# Mutating a nanobody against a DUF3768 protein

The target is a DUF3768 domain-containing protein from uncultured Tateyamaria sp.

Target sequence: MPDKATQIIQDANDRFRRGEPGILGQIVLTLGIAGTLEETGGAPLDVIAIVQAFDTFTEDDGPYGTHEFGSFQFAGEACFWKIDLYDNRLECGSPEATDLSKTTRVLTIMLASEY

Starting nanobody, numbered sequentially along the chain: QVQLQESGGGLVQAGGSLRLSCAASGGTSSIVSMAWFRQAPGKAREFAAGIDLLYGTTDYEDSVKGRFTISRDNAKNTMYLQMNSLKPEDTAVYYCAASRAYLINNFGNENAYDYWGKGTQVTVSS

The predicted pose of the binder on its target:
Amino acid sequence: MPDKATQIIQDANDRFRRGEPGILGQIVLTLGIAGTLEETGGAPLDVIAIVQAFDTFTEDDGPYGTHEFGSFQFAGEACFWKIDLYDNRLECGSPEATDLSKTTRVLTIMLASEY
Amino acid sequence: QVQLQESGGGLVQAGGSLRLSCAASGGTSSIVSMAWFRQAPGKAREFAAGIDLLYGTTDYEDSVKGRFTISRDNAKNTMYLQMNSLKPEDTAVYYCAASRAYLINNFGNENAYDYWGKGTQVTVSS
């Protein structure tokens, strides 16, 4: 069974990815995603909504059980999303990943070809 | 080369109003979030108000809620801060900031902003 720290991080990652209030972070769409949206006439929310609804975790997506990575299809393209946990200055990794007050999440959405 | 230019600062009596403007120029199509920060003399720069340019979602520092209103005119690439019921503690240099990141619950994080204006002085006298 995953340890308590893993469960805390997983819960926070899921809440942030789903857009729940109270978790510091940002969403970054790569140039490849931006290009796909332009080509298809889509909006950023089209791809963000798919990531928000993601629930198909496999061991290929993240062996540590923190729900920090996933793969999906968008507009005929293979895509990935990932969450990185930073300190609140966005300069280094979080000093304490289980402490929401010291952690700022960056969710990056990208084409699989950009990974 | 995104450039941000603030205007509208000045001297005003307590209880008065000012409207700040931030005009963006250059490669502005990549800007997704914008904000106003302020720095009073001898204090750290602090978040005042932010807006995302996709939904128009806004966020405010508690000390300015109900008195300040952030808005944007997308056709003019200009963001505004309407400041009403001004108090002496609102005296500060006000900075416009812009980000290519879509900010969620993170408008107050200075390191999330890619572009900054040089600031405009607001002075509120009693």

All structures and binding outcomes here are computed predictions, not laboratory measurements.

## 1. N109→Y

Would N109→Y, in the binder's CDR3, tighten or loosen its grip on the target?

Result: Loosen it, by prediction. N109 hydrogen-bonds to the backbone of target loop residue N88, whereas the tyrosine variant cannot be placed reliably. A bulky ring may not fit where the short amide reaches. The starting design remains the incumbent, the best so far.

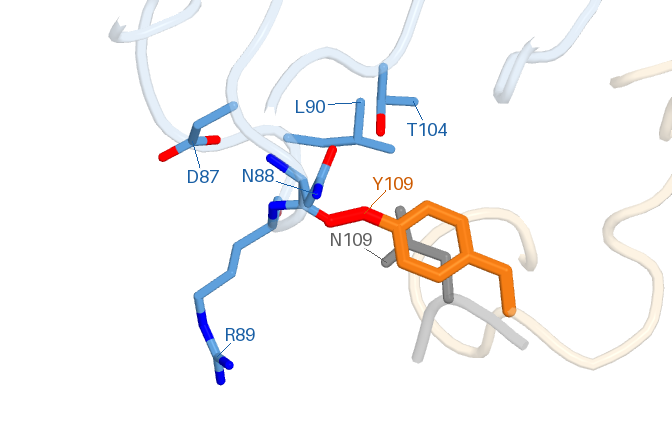
N109→Y near target N88, R89 and L90, with the old side chain gray, the new one orange and target residues blue. In every panel, a dashed line is a polar contact in that particular model; the description keeps to bonds found in a majority of the models.

## 2. N106→I

Is N106→I, in CDR3, worth making?

Result: Probably, yes: a large gain in binding is predicted. Asparagine hydrogen-bonds to target Q26; isoleucine instead rests against target L24, G25 and T104. Binder Y102, I104 and N105 also gain contacts, with target L29, G25 and L24 respectively. A branched hydrophobic group seems to suit this patch and help seat the loop. This variant becomes the incumbent.

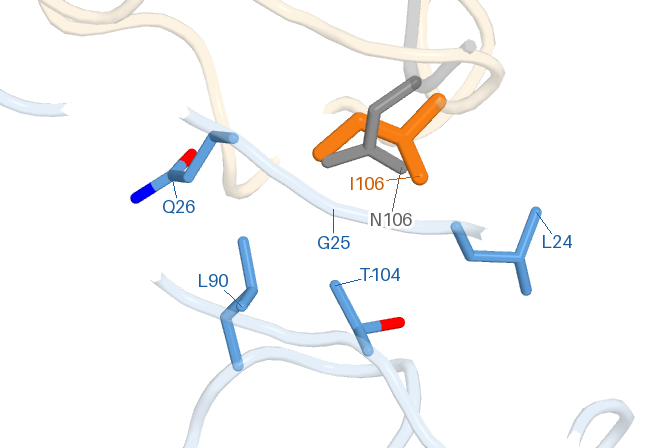
N106→I beside target L24, G25, Q26 and T104.

## 3. I106→R

Hypothetically, would I106→R make the binder worse or better at binding?

Result: Much worse, the prediction says. Arginine keeps the contact with target L24 but gives up G25 and T104, and binder N105 loses its hold on L24. A long, charged side chain probably cannot fill the patch as isoleucine does. I106 stays.

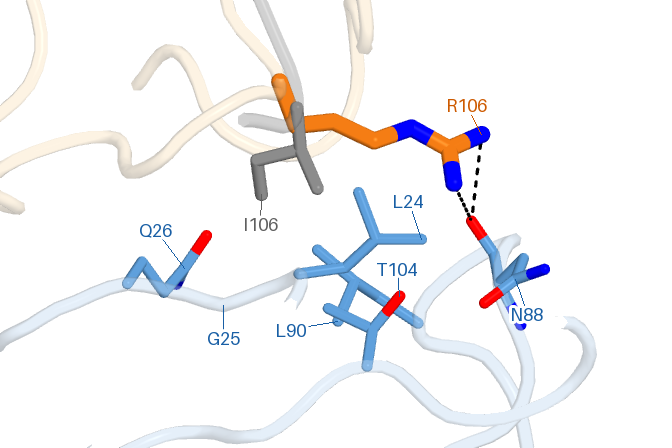
I106→R beside target L24, G25 and T104.

## 4. Y102→W + L103→Q + I106→V

What is the verdict on Y102→W + L103→Q + I106→V, all in CDR3: tighter, looser or the same?

Result: Far looser, as modelled. Tryptophan retains tyrosine's backbone hydrogen bond and contact with target I27 but loses target L29 and P44. Glutamine hydrogen-bonds to target Q26, which leucine only grazes, and the smaller valine no longer reaches target T104.

Elsewhere, binder L54 shifts from target I48 to P44, and hydrogen bonds disappear from binder Y55 to target Q52 and from binder N105 to the target I23 backbone. No single mutation can be blamed, and none is kept.

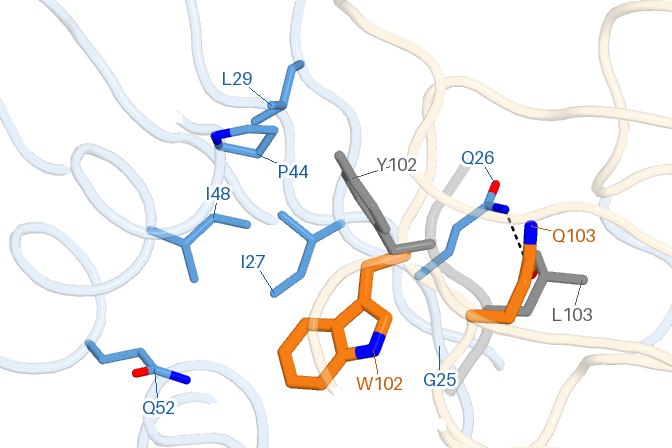
Y102→W and L103→Q near target Q26, I27, L29 and P44.

## 5. Y102→N

Would Y102→N alone tighten or loosen the grip?

Result: Loosen it greatly, by prediction. Y102 pairs backbone to backbone with target strand residue I27 while lying against target I27, L29 and P44. With asparagine, no dependable binding arrangement emerges. The same backbone atoms are available, so the likely problem is a small polar side chain on a greasy surface. Y102 stays.

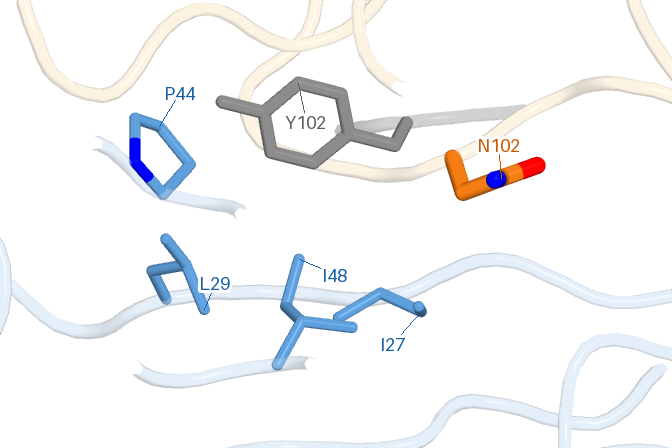
Y102→N among target I27, L29, P44 and I48.

## 6. N111→Y

Consider N111→Y, further along CDR3. Is it worth it?

Result: Probably, yes: binding is expected to improve. Asparagine hydrogen-bonds to the backbone of target R89, while tyrosine both hydrogen-bonds to R89 and lies against it. Aromatic rings often sit well alongside arginine, which may explain the gain, although binder Y55 loses its bond to target Q52. This variant is the new incumbent.

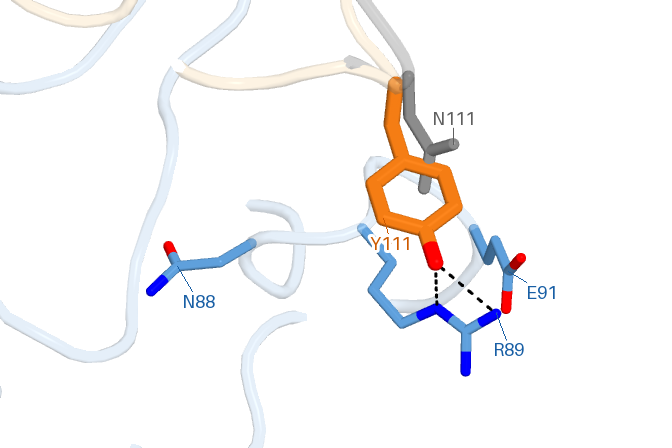
N111→Y near target N88, R89 and E91.

## 7. Y102→R

Suppose the binder carries Y102→R. Does it bind worse or better?

Result: Far worse, according to the prediction. The incumbent's tyrosine bonds to the target I27 backbone and touches target I27, L29 and I48; the arginine variant has no trustworthy placement. Putting a charge among these hydrophobic residues is probably costly. The incumbent stands.

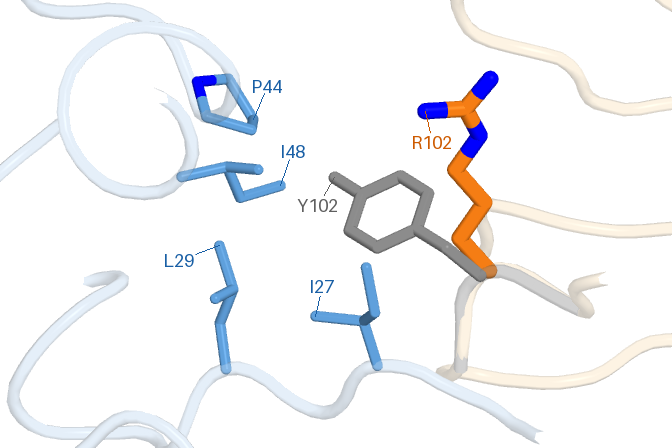
Y102→R near target I27, L29 and I48, with the variant laid onto the earlier design's pose.

## 8. V32→Y + Y102→L + Y111→N

Tighter, looser or the same: what does V32→Y + Y102→L + Y111→N give?

Result: Tighter, as computed. In CDR1, V32 has no lasting target contact, but tyrosine reaches target L29 and P44. Leucine at binder 102 keeps the backbone bond and contact with target I27 while releasing target L29 and I48. The restored N111 trades tyrosine's contacts with target R89 for hydrogen bonds to the R89 backbone and target E91.

Y32 plausibly takes over some of the surface Y102 covered, but the gain can be credited only to the set. All three mutations enter the incumbent.

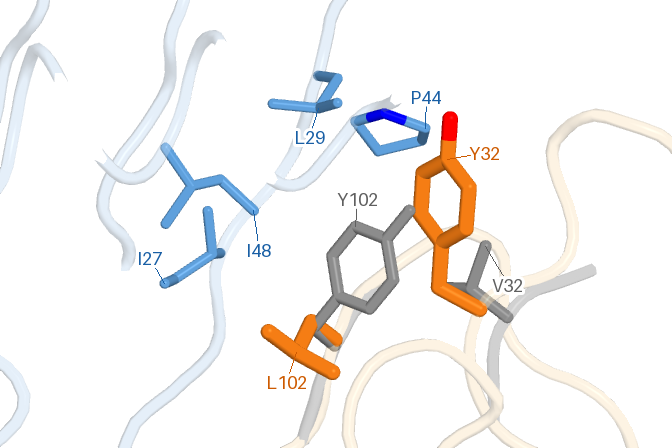
Y102→L and V32→Y near target I27, L29, P44 and I48.

## 9. Y55→N

Would Y55→N, in CDR2, tighten or loosen the grip?

Result: Likely neither, by prediction. Tyrosine touches target helix residue L45 and, in this incumbent, hydrogen-bonds to target Q52. Asparagine keeps only the L45 contact, suggesting that the ring and its bond add little. Y55 is retained.

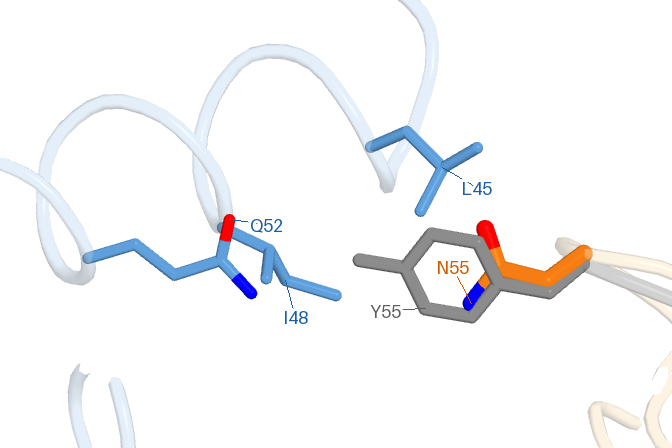
Y55→N beside target L45, I48 and Q52.

## 10. Y55→K

Would Y55→K be worth making?

Result: Not for binding; no real change is expected. Lysine also loses the bond to target Q52 and still touches target L45, presumably through its carbon chain. This position appears to tolerate varied size and charge. The incumbent is unchanged.

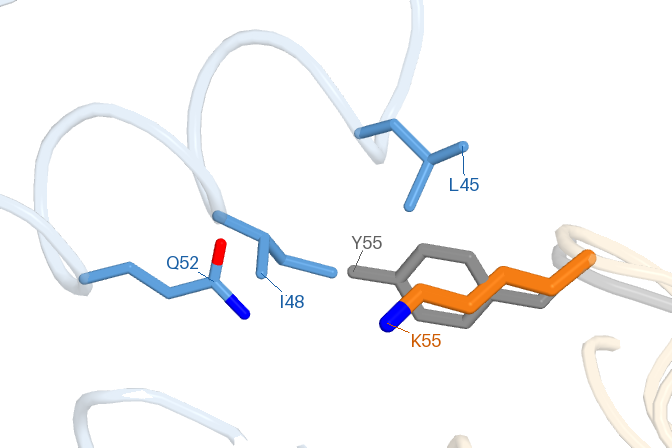
Y55→K beside target L45, I48 and Q52.

## 11. R100→I

Hypothetically, would R100→I, in CDR3, make binding worse or better?

Result: Neither, as modelled. Arginine and isoleucine both lack a persistent target contact here, so the added hydrophobic group probably has nothing to cover. R100 stays.

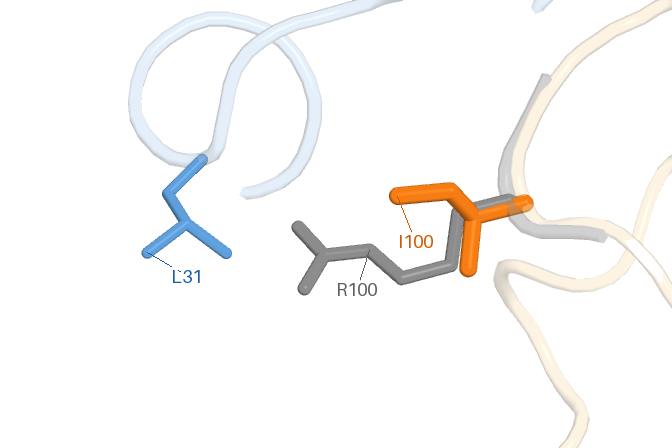
R100→I with target L31.

## 12. L103→A

What is the verdict on L103→A: tighter, looser or the same?

Result: Much looser, by prediction. Leucine lies against target Q26, while alanine only brushes target G25 and Q26. New contacts from binder N105 to the target G25 backbone and binder I106 to target Q26 do not compensate. Leucine's bulk may cover the strand or support the loop's shape, though the contacts hardly explain so large a drop. L103 stays.

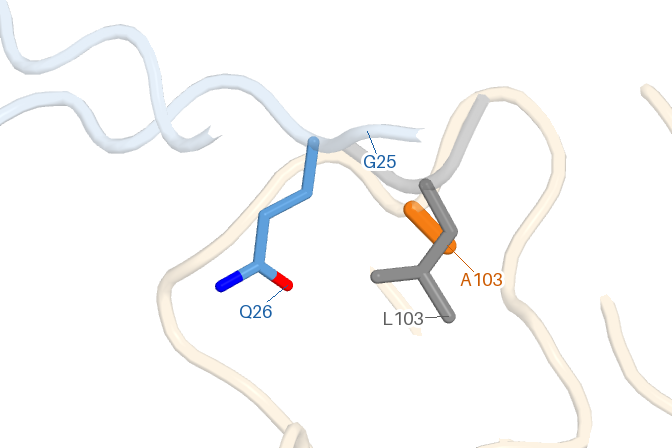
L103→A beside target G25 and Q26.

## 13. L54→E + I104→H + I106→Y

Would L54→E in CDR2, with I104→H + I106→Y in CDR3, tighten or loosen the grip?

Result: Loosen it sharply, the prediction says. In the incumbent, L54 touches target P44 and L45, I104 touches target F16 and pairs with the G25 backbone, and I106 covers target L24, G25 and T104. The variant yields no reliable complex. Charge, polarity or extra bulk could each disturb these largely nonpolar contacts, but their effects cannot be separated. None is carried forward.

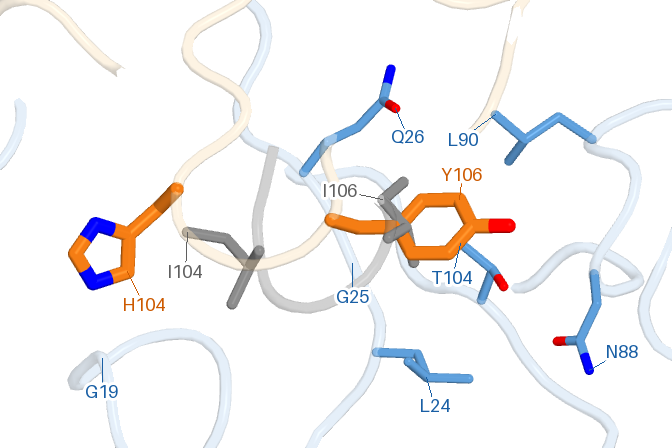
I106→Y and I104→H near target L24, G25, Q26 and T104.

## 14. N105→Y

How about N105→Y, in CDR3: is it worth it?

Result: Not for binding, which is predicted to stay about level. Asparagine touches target L24 and hydrogen-bonds to the target I23 backbone. Tyrosine keeps L24, adds target P21 and G22, and bonds to the G22 backbone instead. Wider contact with this loop apparently brings no net benefit. N105 stays.

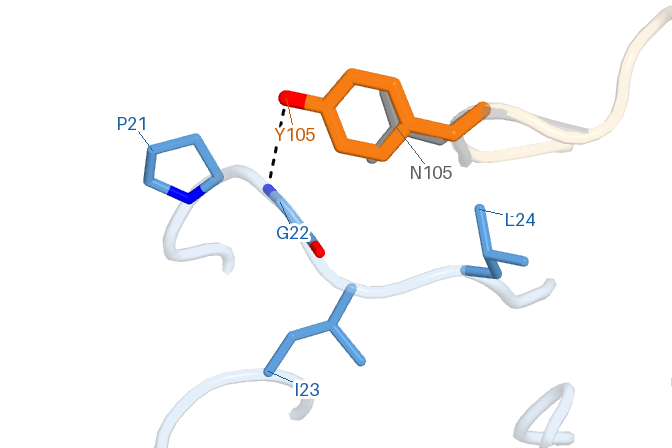
N105→Y along target P21, G22, I23 and L24.

## 15. I106→N

Hypothetically, would I106→N make the incumbent bind worse or better?

Result: Worse, as computed. Isoleucine sits against target L24, G25 and T104, whereas asparagine only skims these and target Q26 and L90. This agrees with variant 2: hydrophobic contact seems to matter more here than a polar group. I106 stays.

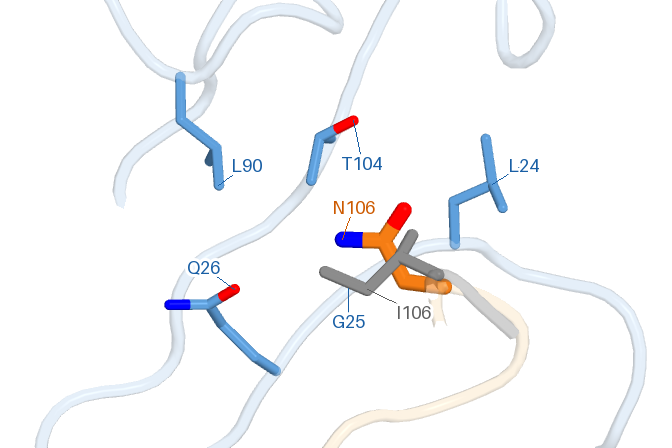
I106→N among target L24, G25, Q26, L90 and T104.

## What the target favors

The best design overall is variant 8, which differs from the start by V32→Y + Y102→L + N106→I. It has a confidently modelled interface and is predicted to bind far better than the starting nanobody.

Final sequence: QVQLQESGGGLVQAGGSLRLSCAASGGTSSIYSMAWFRQAPGKAREFAAGIDLLYGTTDYEDSVKGRFTISRDNAKNTMYLQMNSLKPEDTAVYYCAASRALLINIFGNENAYDYWGKGTQVTVSS

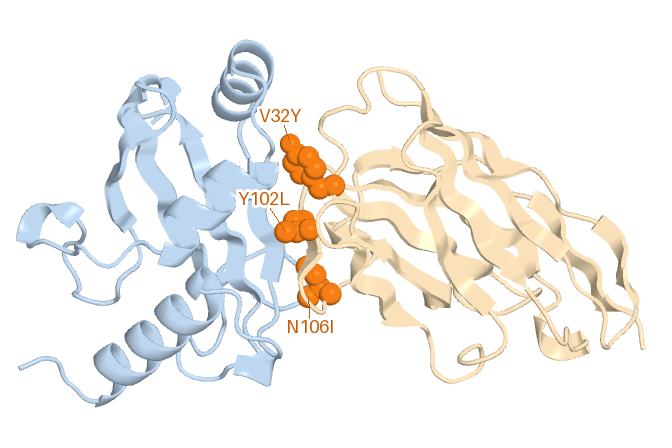
The final complex, with the target pale blue, the binder pale orange and side chains that differ from the start as orange spheres.

The predictions favor a hydrophobic CDR3 laid along the target's G25–I27 strand, with backbone hydrogen bonds from binder 102 and 104. Binder 106 does best with isoleucine against target L24, G25 and T104, and binder 103 prefers leucine to alanine over target Q26. Binder 102 suits tyrosine, or leucine in the combination that places Y32 against target L29 and P44. Binder L54 and I104 add nonpolar contacts with target P44, L45 and F16, though neither is mutated alone.

At the target's N88–E91 loop, the predictions favor hydrogen-bonding partners: asparagine at binder 109, and tyrosine or asparagine at 111, depending on context. Binder 55, 100 and 105 tolerate the substitutions tried without predicted gain. The changes to avoid are asparagine or arginine at binder 102 or 106, alanine at 103 and tyrosine at 109.